# Side-chain replacements in a minibinder designed against dystrophin

Target, dystrophin from Clupeocephala (possibly a single domain): DLRGARRRKALAIAPQWYQYRRKTDDLLQWLDDIERSVAELPDPAEEQRVKEIGSEFDEKSEDLKEVQGLAKELSDAGATSLVQPRLLQLNTRWQEVEAKFTPYRRQSVSSLCPVPICPVPTCPVSTRVGFNSM

Starting minibinder, 87 residues: NSPNAFMLKMLSTVADILEDNPKLLKMTKKIMKVVGEKDKAGSNDTTETIALLKDLIKATKKAPPSDDVRDAEPLAPFILDIAETVQ

This is the structural model for those sequences.
Amino acid sequence: DLRGARRRKALAIAPQWYQYRRKTDDLLQWLDDIERSVAELPDPAEEQRVKEIGSEFDEKSEDLKEVQGLAKELSDAGATSLVQPRLLQLNTRWQEVEAKFTPYRRQSVSSLCPVPICPVPTCPVSTRVGFNSM
Amino acid sequence: NSPNAFMLKMLSTVADILEDNPKLLKMTKKIMKVVGEKDKAGSNDTTETIALLKDLIKATKKAPPSDDVRDAEPLAPFILDIAETVQ
């Protein structure tokens, strides 16, 4: 009946909220930690260290997608004003920290990407090209 | 849309679950009134809401067991967490 459906929905929202809070807090802490790791990279950075940090970003990007999905579910349930400030903080910090690492990631990929005579910078990261000329 | 509006939605669900428990229902409706007044005033002060939710949690734990009491029991702590987050 309608009361049962509302009850089940309300009970399902609570674990999504707790998970959202926990995951956003964990990601923000990780962002602080990884930002420090990137700031401590030498110039030139060791390739293995850059690969390790990149792998952390790839792993945590899945957590970010999960958090964004939880935020959508919670917003659809009426909790937009609860989730939006935290989500904005998280997305802003993510973009800010990722931008500090991106040059190191491109440097590592460049060492593997031959530059043909074609107009540079049309030789981008190989992962987007669908196996054309990189 | 507001945190108070969302808490009211959840409190309304608690009230629906507890419609046959007069003591817990009365306590729930009192919280709804307080949250509604804060919502209308545009206030994020949840101090009174938090205190009343703690009272509801205690009363729910002391209530005679029933399917309705069991079903409502996790919602008041969840609403309390929201109120503490908003504060």

The site on the target was almost entirely helical. It ran from a basic patch (Arg3, Arg6, Arg7) across a nonpolar stretch (Ala10, Leu11, Ile13, Ala14) to Trp17, Tyr18 and Arg21. It also took in Ala77, the loop residue Gly78, Ala79, Ser81, Leu82 and Arg86. The binder approached it mainly with helices 1 and 4.

The structures and binding effects described here came from prediction rather than measurement and are at best plausible estimates. Each variant was compared with its parent, the best design up to that point. All replacements were in the binder.

## Thr13Glu and Leu75Pro

The variant carrying Thr13Glu and Leu75Pro ranked far worse than the starting design and was discarded. In the parent, both residues lay against target Ala10, and Leu75 also met target Leu11. The variant could not be placed reliably on the target. A charge beside a nonpolar surface or a proline disrupting helix 4 could each have been responsible.

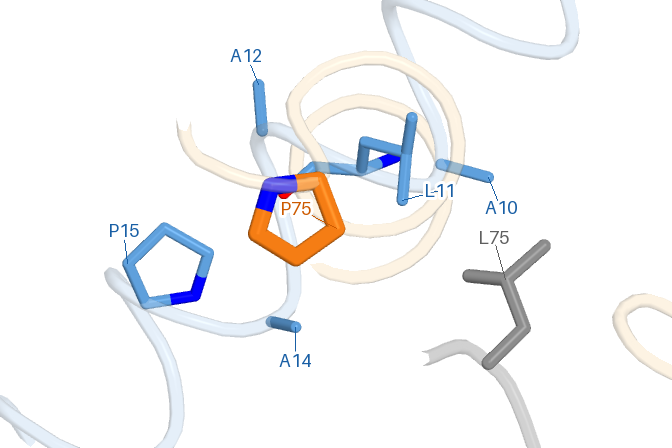
Leu75Pro overlaid on the parent's pose near target Ala10, Leu11 and Ala14, with the old side chain gray, the new one orange and target residues blue. Throughout, dashed lines are the polar contacts of just the one model drawn; the text counts only contacts that most of the models share.

## Phe6Arg and Asp81Glu

Predicted affinity fell sharply with Phe6Arg and Asp81Glu. Phe6, in helix 1, had covered target Gly78, Ala79 and Leu82. Asp81, in helix 4, had hydrogen-bonded to target Trp17, rested against Tyr18 and formed a salt bridge with Arg21. No dependable complex emerged. Putting a charge on the nonpolar patch seemed the harsher change, although the longer acid may also have fitted poorly.

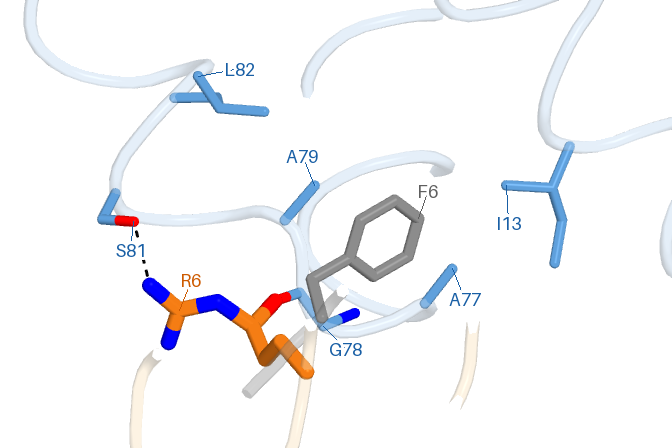
Phe6Arg beside target Gly78, Ala79 and Leu82.

## Thr13Val and Glu73Leu

With Thr13Val and Glu73Leu, the design ranked better and became the new parent. Val13 kept threonine's contact with target Ala10 and added packing against target Arg6. Exchanging a hydroxyl for a methyl plausibly suited alanine and the aliphatic stem of arginine. Position 73, in helix 4, made no consistent target contact before or after, but an indirect contribution could not be excluded.

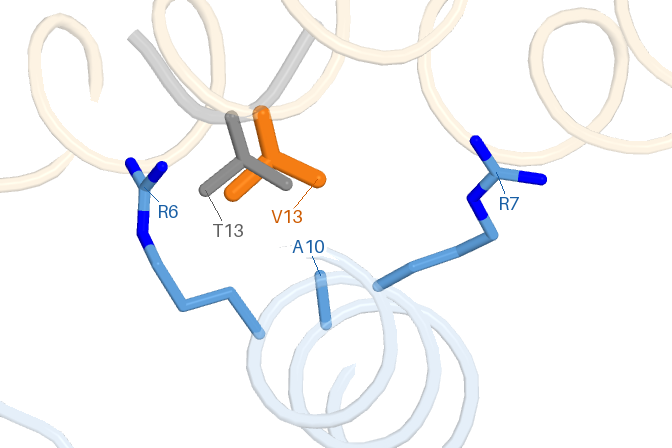
Thr13Val with target Arg6, Arg7 and Ala10.

## Phe6Thr and Leu75Lys

Phe6Thr with Leu75Lys was expected to give a much weaker binder, and neither was kept. The binding mode became uncertain. Threonine offered far less surface than phenylalanine to target Gly78, Ala79 and Leu82, while lysine brought a charge to where leucine had met target Ala10 and Leu11. Either could have undermined the nonpolar packing.

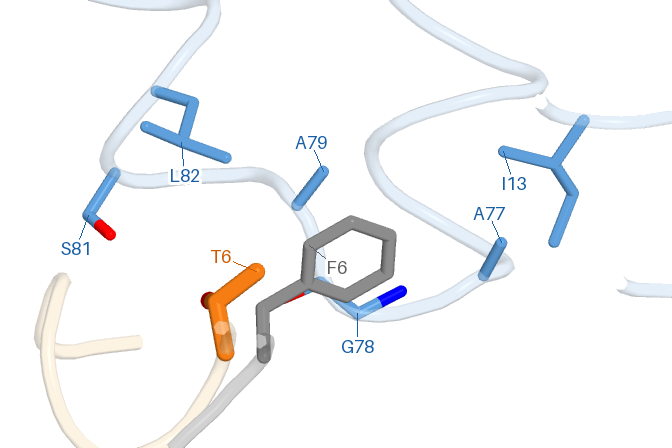
Phe6Thr superimposed on the parent's pose near target Gly78, Ala79 and Leu82.

## Asn1Leu and Phe6Leu

The combination of Asn1Leu and Phe6Leu ranked far below the parent. At the N-terminus, Leu1 retained the backbone hydrogen bond to target Ser81 and gained packing and a backbone hydrogen bond with target Gly78. Leu6, however, reached only target Ala79, giving up Gly78 and Leu82. Binder Pro3 also lost target Leu82, and binder Thr85 shifted from target Trp17 to Leu82. Leucine was perhaps too small to stand in for the ring.

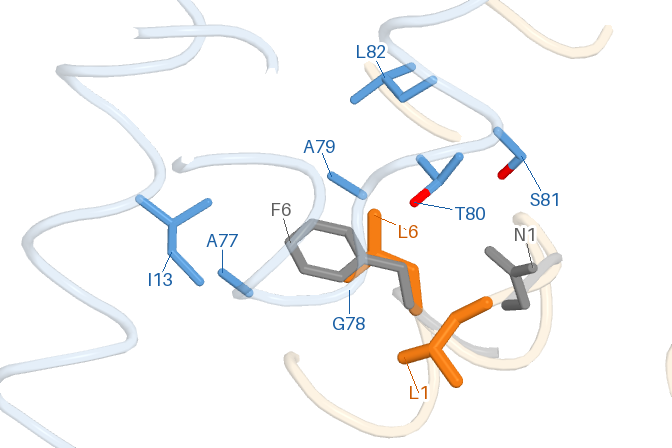
Phe6Leu and Asn1Leu beside target Gly78, Ala79, Ser81 and Leu82.

## Asp81Ser

Predicted affinity rose with Asp81Ser, which was carried forward. Serine gave up the salt bridge with target Arg21 and the packing on Tyr18, but hydrogen-bonded to both Trp17 and Arg21. Neighboring binder Ile82 now packed against target Trp17. The smaller side chain may have let helix 4 settle against the indole while still satisfying the nearby polar groups.

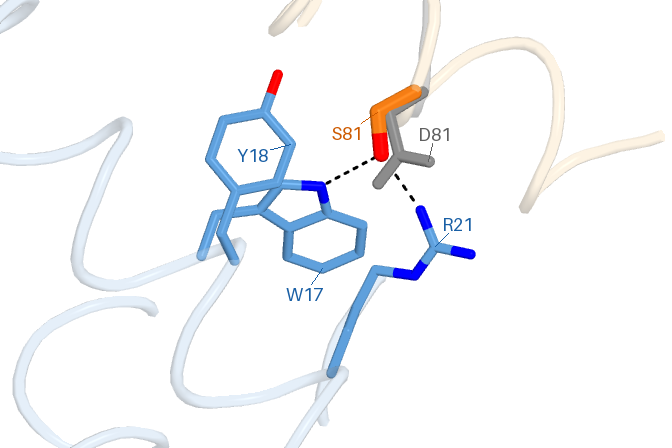
Asp81Ser with target Trp17, Tyr18 and Arg21.

## Phe78Met

Phe78Met left the ranking essentially unchanged, so the parent stood. Like phenylalanine, methionine lay on target Ile13, Ala14 and Trp17 and kept a backbone hydrogen bond to Tyr18, which it also packed against. Binder Met10 gained target Ile13, while binder Phe6 lost target Leu82. A flexible nonpolar chain apparently served this part of helix 4 as well as a ring.

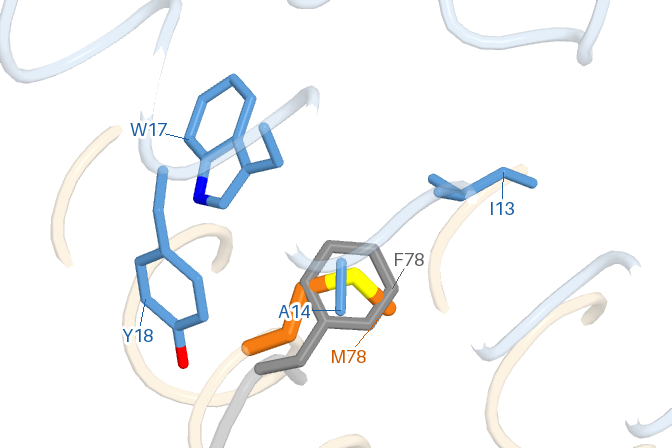
Phe78Met against target Ile13, Ala14, Trp17 and Tyr18.

## Lys58Ser and Ala72Gly

Together, Lys58Ser and Ala72Gly were expected to hurt binding severely and were dropped. Neither Lys58 in helix 3 nor Ala72 in helix 4 had touched the target consistently, so contacts did not explain why the variant lacked a well-defined placement. Serine and especially glycine favor helices less than the residues they replaced, and may have loosened the fold.

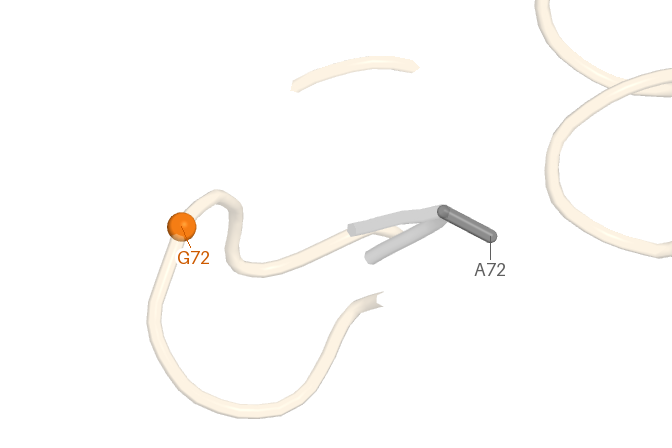
Ala72Gly overlaid on the parent's pose, with no target residue near enough to be drawn.

## Phe6Trp and Met10Ile

The Phe6Trp and Met10Ile variant was expected to be a weaker binder than its parent. Trp6 preserved the ring's contacts and added a hydrogen bond to the backbone of target Gly78, but Ile10 only grazed target Ala10, where methionine had packed. Binder Lys9 lost its hydrogen bond to the target Ala77 backbone, and binder Val13 moved from target Ala10 to Arg7. The bulkier ring or the shorter, branched isoleucine may have displaced helix 1.

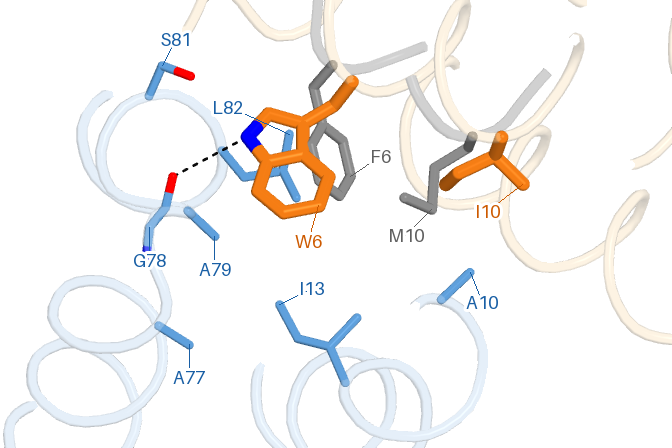
Phe6Trp and Met10Ile near target Ala10, Gly78, Ala79 and Leu82.

## Asp71Ser and Phe78Tyr

A large fall in predicted affinity followed Asp71Ser and Phe78Tyr. Asp71, in helix 4, had formed a salt bridge with target Arg7 and packed against Arg7 and Leu11. The variant yielded no trustworthy arrangement on the target. Serine may have been too small to maintain that packing, or the tyrosine hydroxyl may have been unwelcome among target Ile13, Ala14 and Trp17.

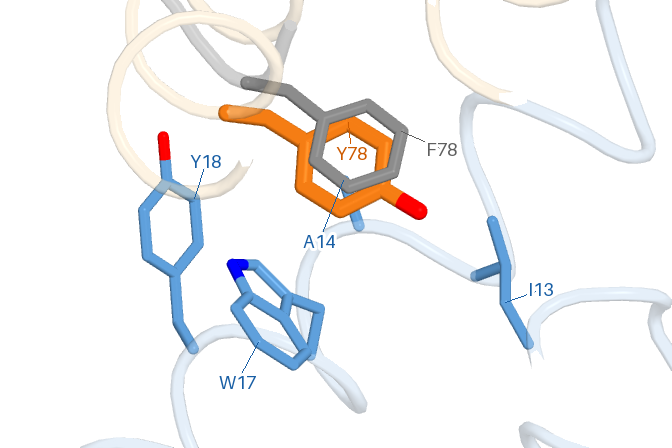
Phe78Tyr beside target Ile13, Ala14, Trp17 and Tyr18.

## Ile17Asp and Leu75Ile

Ile17Asp with Leu75Ile ranked about level with the parent and was not adopted. In helix 1, Asp17 replaced packing on target Arg7 with a salt bridge to it. Ile75 only brushed target Arg7 and Leu11, whereas leucine had sat against Ala10 and Leu11. The new charge pair may have offset the looser packing.

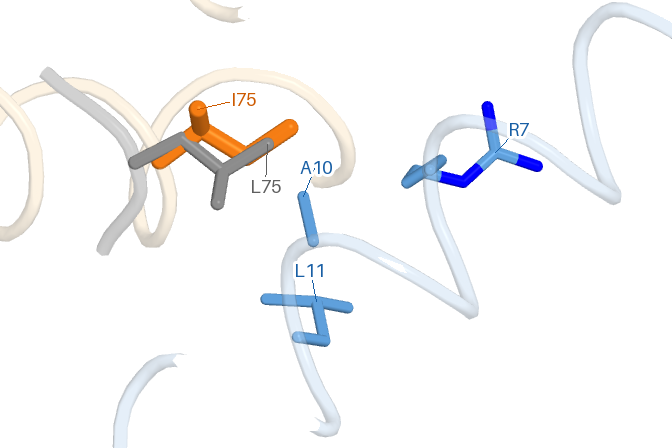
Leu75Ile with target Arg7, Ala10 and Leu11.

## Phe6Asp and Lys9Ala

The design bearing Phe6Asp and Lys9Ala ranked far worse, and the parent was retained. Its position on the target was unresolved. Aspartate substituted a small, charged group for the ring over target Gly78, Ala79 and Leu82, and alanine could not supply lysine's hydrogen bond to the target Ala77 backbone. This end of helix 1 probably lost its hold.

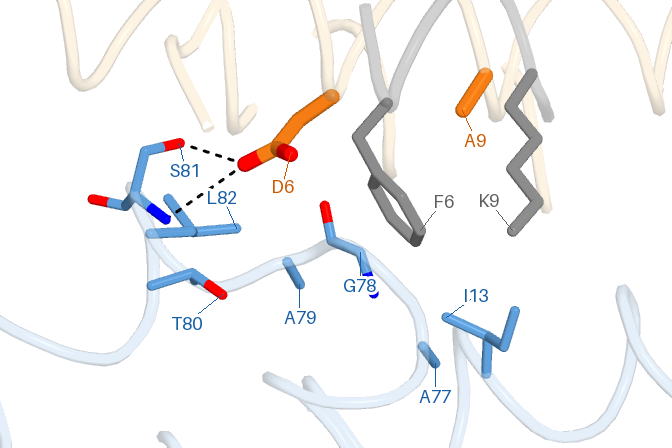
Phe6Asp and Lys9Ala near target Ala77, Gly78, Ala79 and Leu82.

## Leu75Ile

On its own, Leu75Ile was expected to hurt binding and was set aside. Isoleucine kept target Leu11 but lost Ala10. Binder Val13 also lost target Ala10, and binder Asp71 lost target Leu11. Branching next to the backbone apparently fitted this surface less well than leucine's shape. The result also suggested that Asp17 had compensated in the earlier pairing.

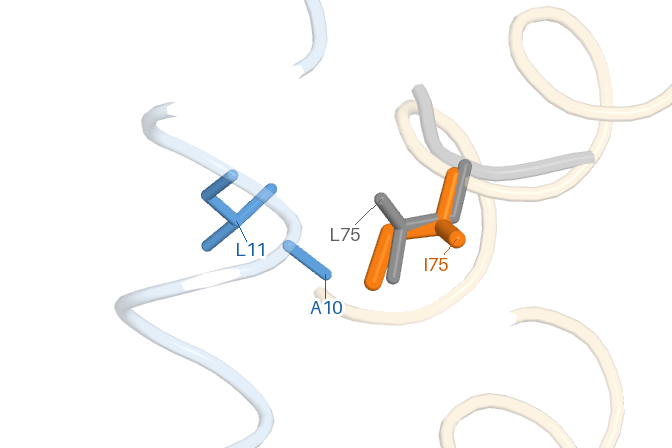
Leu75Ile beside target Ala10 and Leu11.

## Glu19Tyr and Val86Phe

Predicted affinity hardly moved with Glu19Tyr and Val86Phe, and the parent remained. At loop position 19, tyrosine forfeited the salt bridge with target Arg3 and found no lasting partner. In helix 4, Phe86 packed on target Leu82 and Pro85, where valine had scarcely reached Leu82. Binder Pro3 meanwhile lost target Ser81 and Leu82. Gains and losses seemed to cancel.

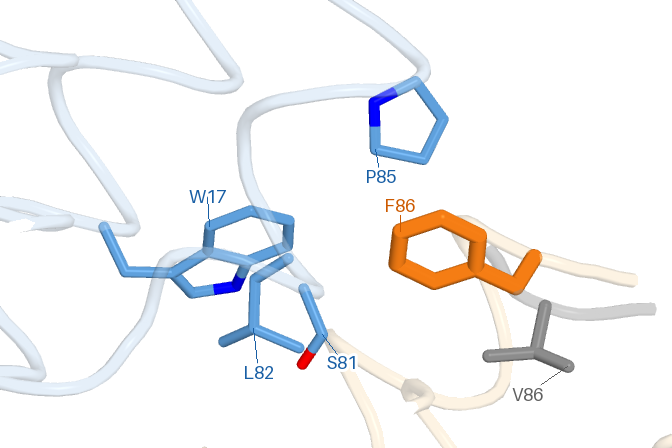
Val86Phe near target Trp17, Leu82 and Pro85.

## Phe6Ile and Phe78Val

Phe6Ile combined with Phe78Val was expected to produce a far weaker binder and was not pursued. No convincing complex was obtained. Both rings gave way to smaller, β-branched side chains, which probably could not span their patches on the target: Gly78, Ala79 and Leu82 for one, and Ile13, Ala14 and Trp17 for the other.

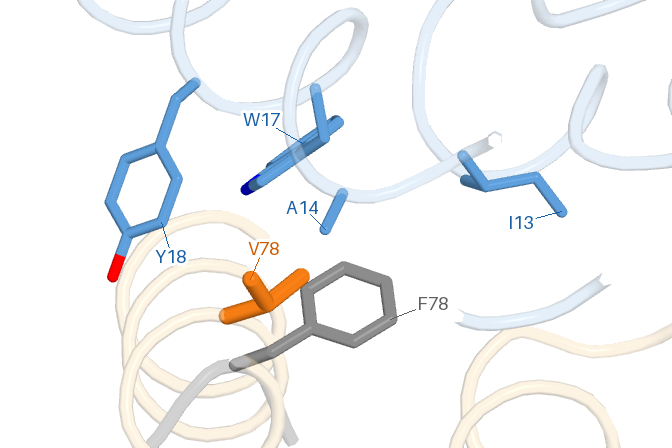
Phe78Val facing target Ile13, Ala14, Trp17 and Tyr18.

## Ser12Asn

Ser12Asn made no appreciable difference to the ranking and was not kept. Serine, in helix 1, had hydrogen-bonded to target Arg6, while asparagine made no steady target contact. That bond presumably contributed little, as is common where water competes for polar groups.

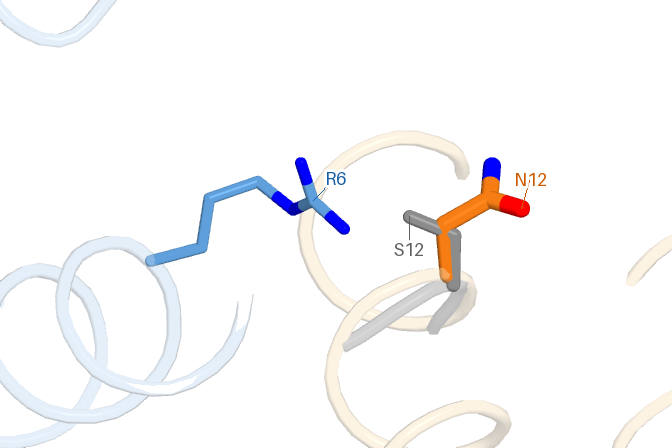
Ser12Asn beside target Arg6.

## Asp68Glu and Ile82Pro

With Asp68Glu and Ile82Pro, predicted affinity dropped steeply, and the parent stayed. Asp68 had formed a salt bridge with target Arg7, and Ile82 had packed on target Trp17 and Leu82. The variant had no clear binding mode. Because glutamate preserved the charge, a proline distorting helix 4 was the likelier cause.

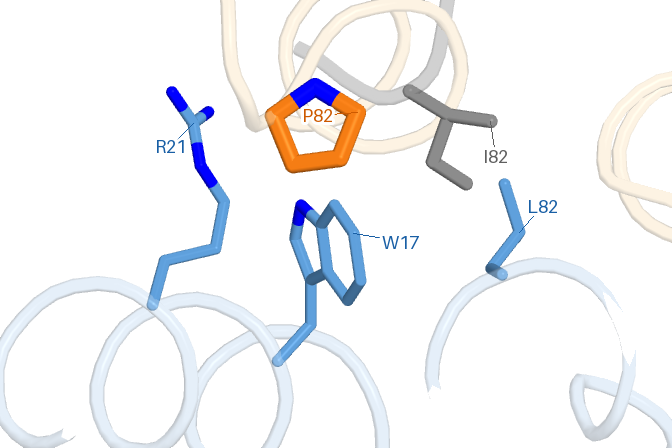
Ile82Pro laid over the parent's pose near target Trp17, Arg21 and Leu82.

## Phe78Met and Thr85Phe

The pairing of Phe78Met and Thr85Phe was expected to be a stronger binder and became the parent. Met78 maintained phenylalanine's contacts. Near the end of helix 4, Thr85 had packed only on target Trp17, whereas Phe85 reached Trp17, Arg21, Leu82 and Arg86. Binder Ser81 added a backbone hydrogen bond to target Arg21. Since Phe78Met alone had been neutral, the gain probably came from Phe85, whose ring suited both nonpolar side chains and arginines.

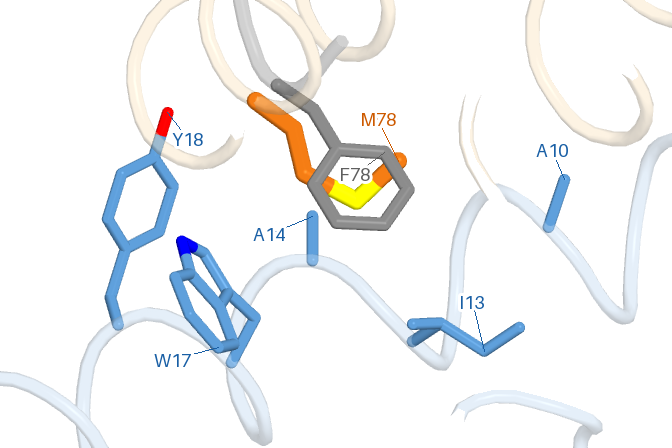
Phe78Met against target Ala10, Ile13, Ala14, Trp17 and Tyr18.

## Asp71Val and Pro74Lys

Asp71Val and Pro74Lys were expected to help, and both were carried forward. Val71 surrendered the salt bridge with target Arg7 but packed on Leu11 as well as Arg7. Lys74 lay against target Leu11, as proline had. Better nonpolar coverage, a more regular helix 4 without the proline, or both could have accounted for the improvement.

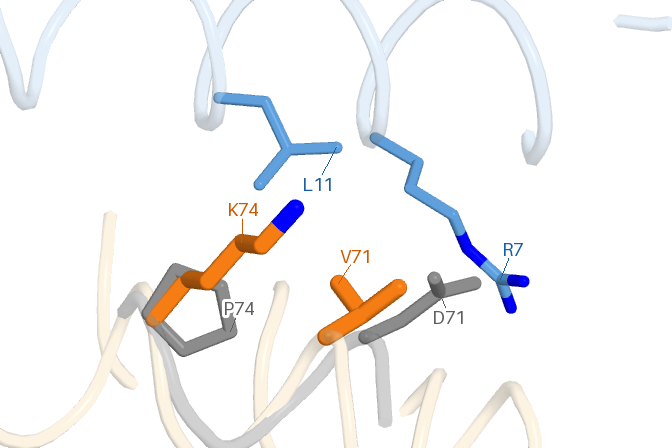
Asp71Val and Pro74Lys with target Arg7 and Leu11.

## The final design

The best design ranked far above the start and had a confidently predicted interface. It carried Thr13Val, Asp71Val, Glu73Leu, Pro74Lys, Phe78Met, Asp81Ser and Thr85Phe.

Final minibinder: NSPNAFMLKMLSVVADILEDNPKLLKMTKKIMKVVGEKDKAGSNDTTETIALLKDLIKATKKAPPSDDVRVALKLAPMILSIAEFVQ

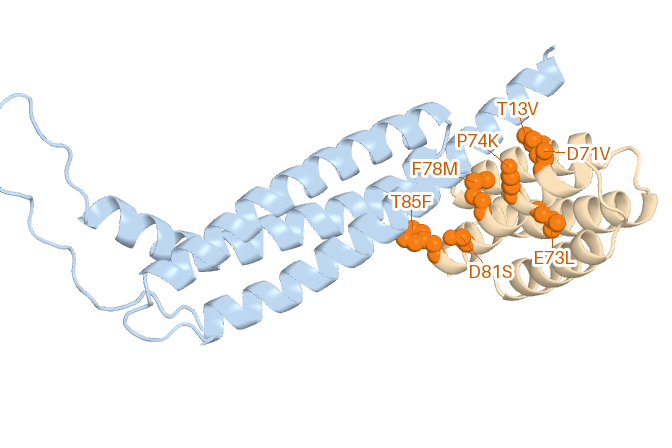
The final complex, with the target pale blue, the binder pale orange and side chains differing from the start as orange spheres.

## What the predictions favored

The predictions favored broad nonpolar coverage from two helices. In binder helix 1, this meant Phe6 over target Gly78, Ala79 and Leu82, with Met10 and Val13 on target Ala10. Every variant that replaced Phe6 ranked worse, although each also carried another replacement.

In binder helix 4, the preferred residues were Val71 and Leu75 around target Leu11, phenylalanine or methionine at 78 over target Ile13, Ala14 and Trp17, and Ile82 and Phe85 against target Trp17 and Leu82. At binder position 81, a small hydrogen-bonding serine was preferred to aspartate.

Binder Asp16, Glu19 and Asp68 paired with target Arg6, Arg3 and Arg7, respectively, but salt bridges at binder positions 71 and 81 proved dispensable. The predictions argued against β-branching at binder position 75 and, less directly, against charges on the nonpolar patches, smaller side chains at 6 and 78, and new prolines or glycines in helix 4.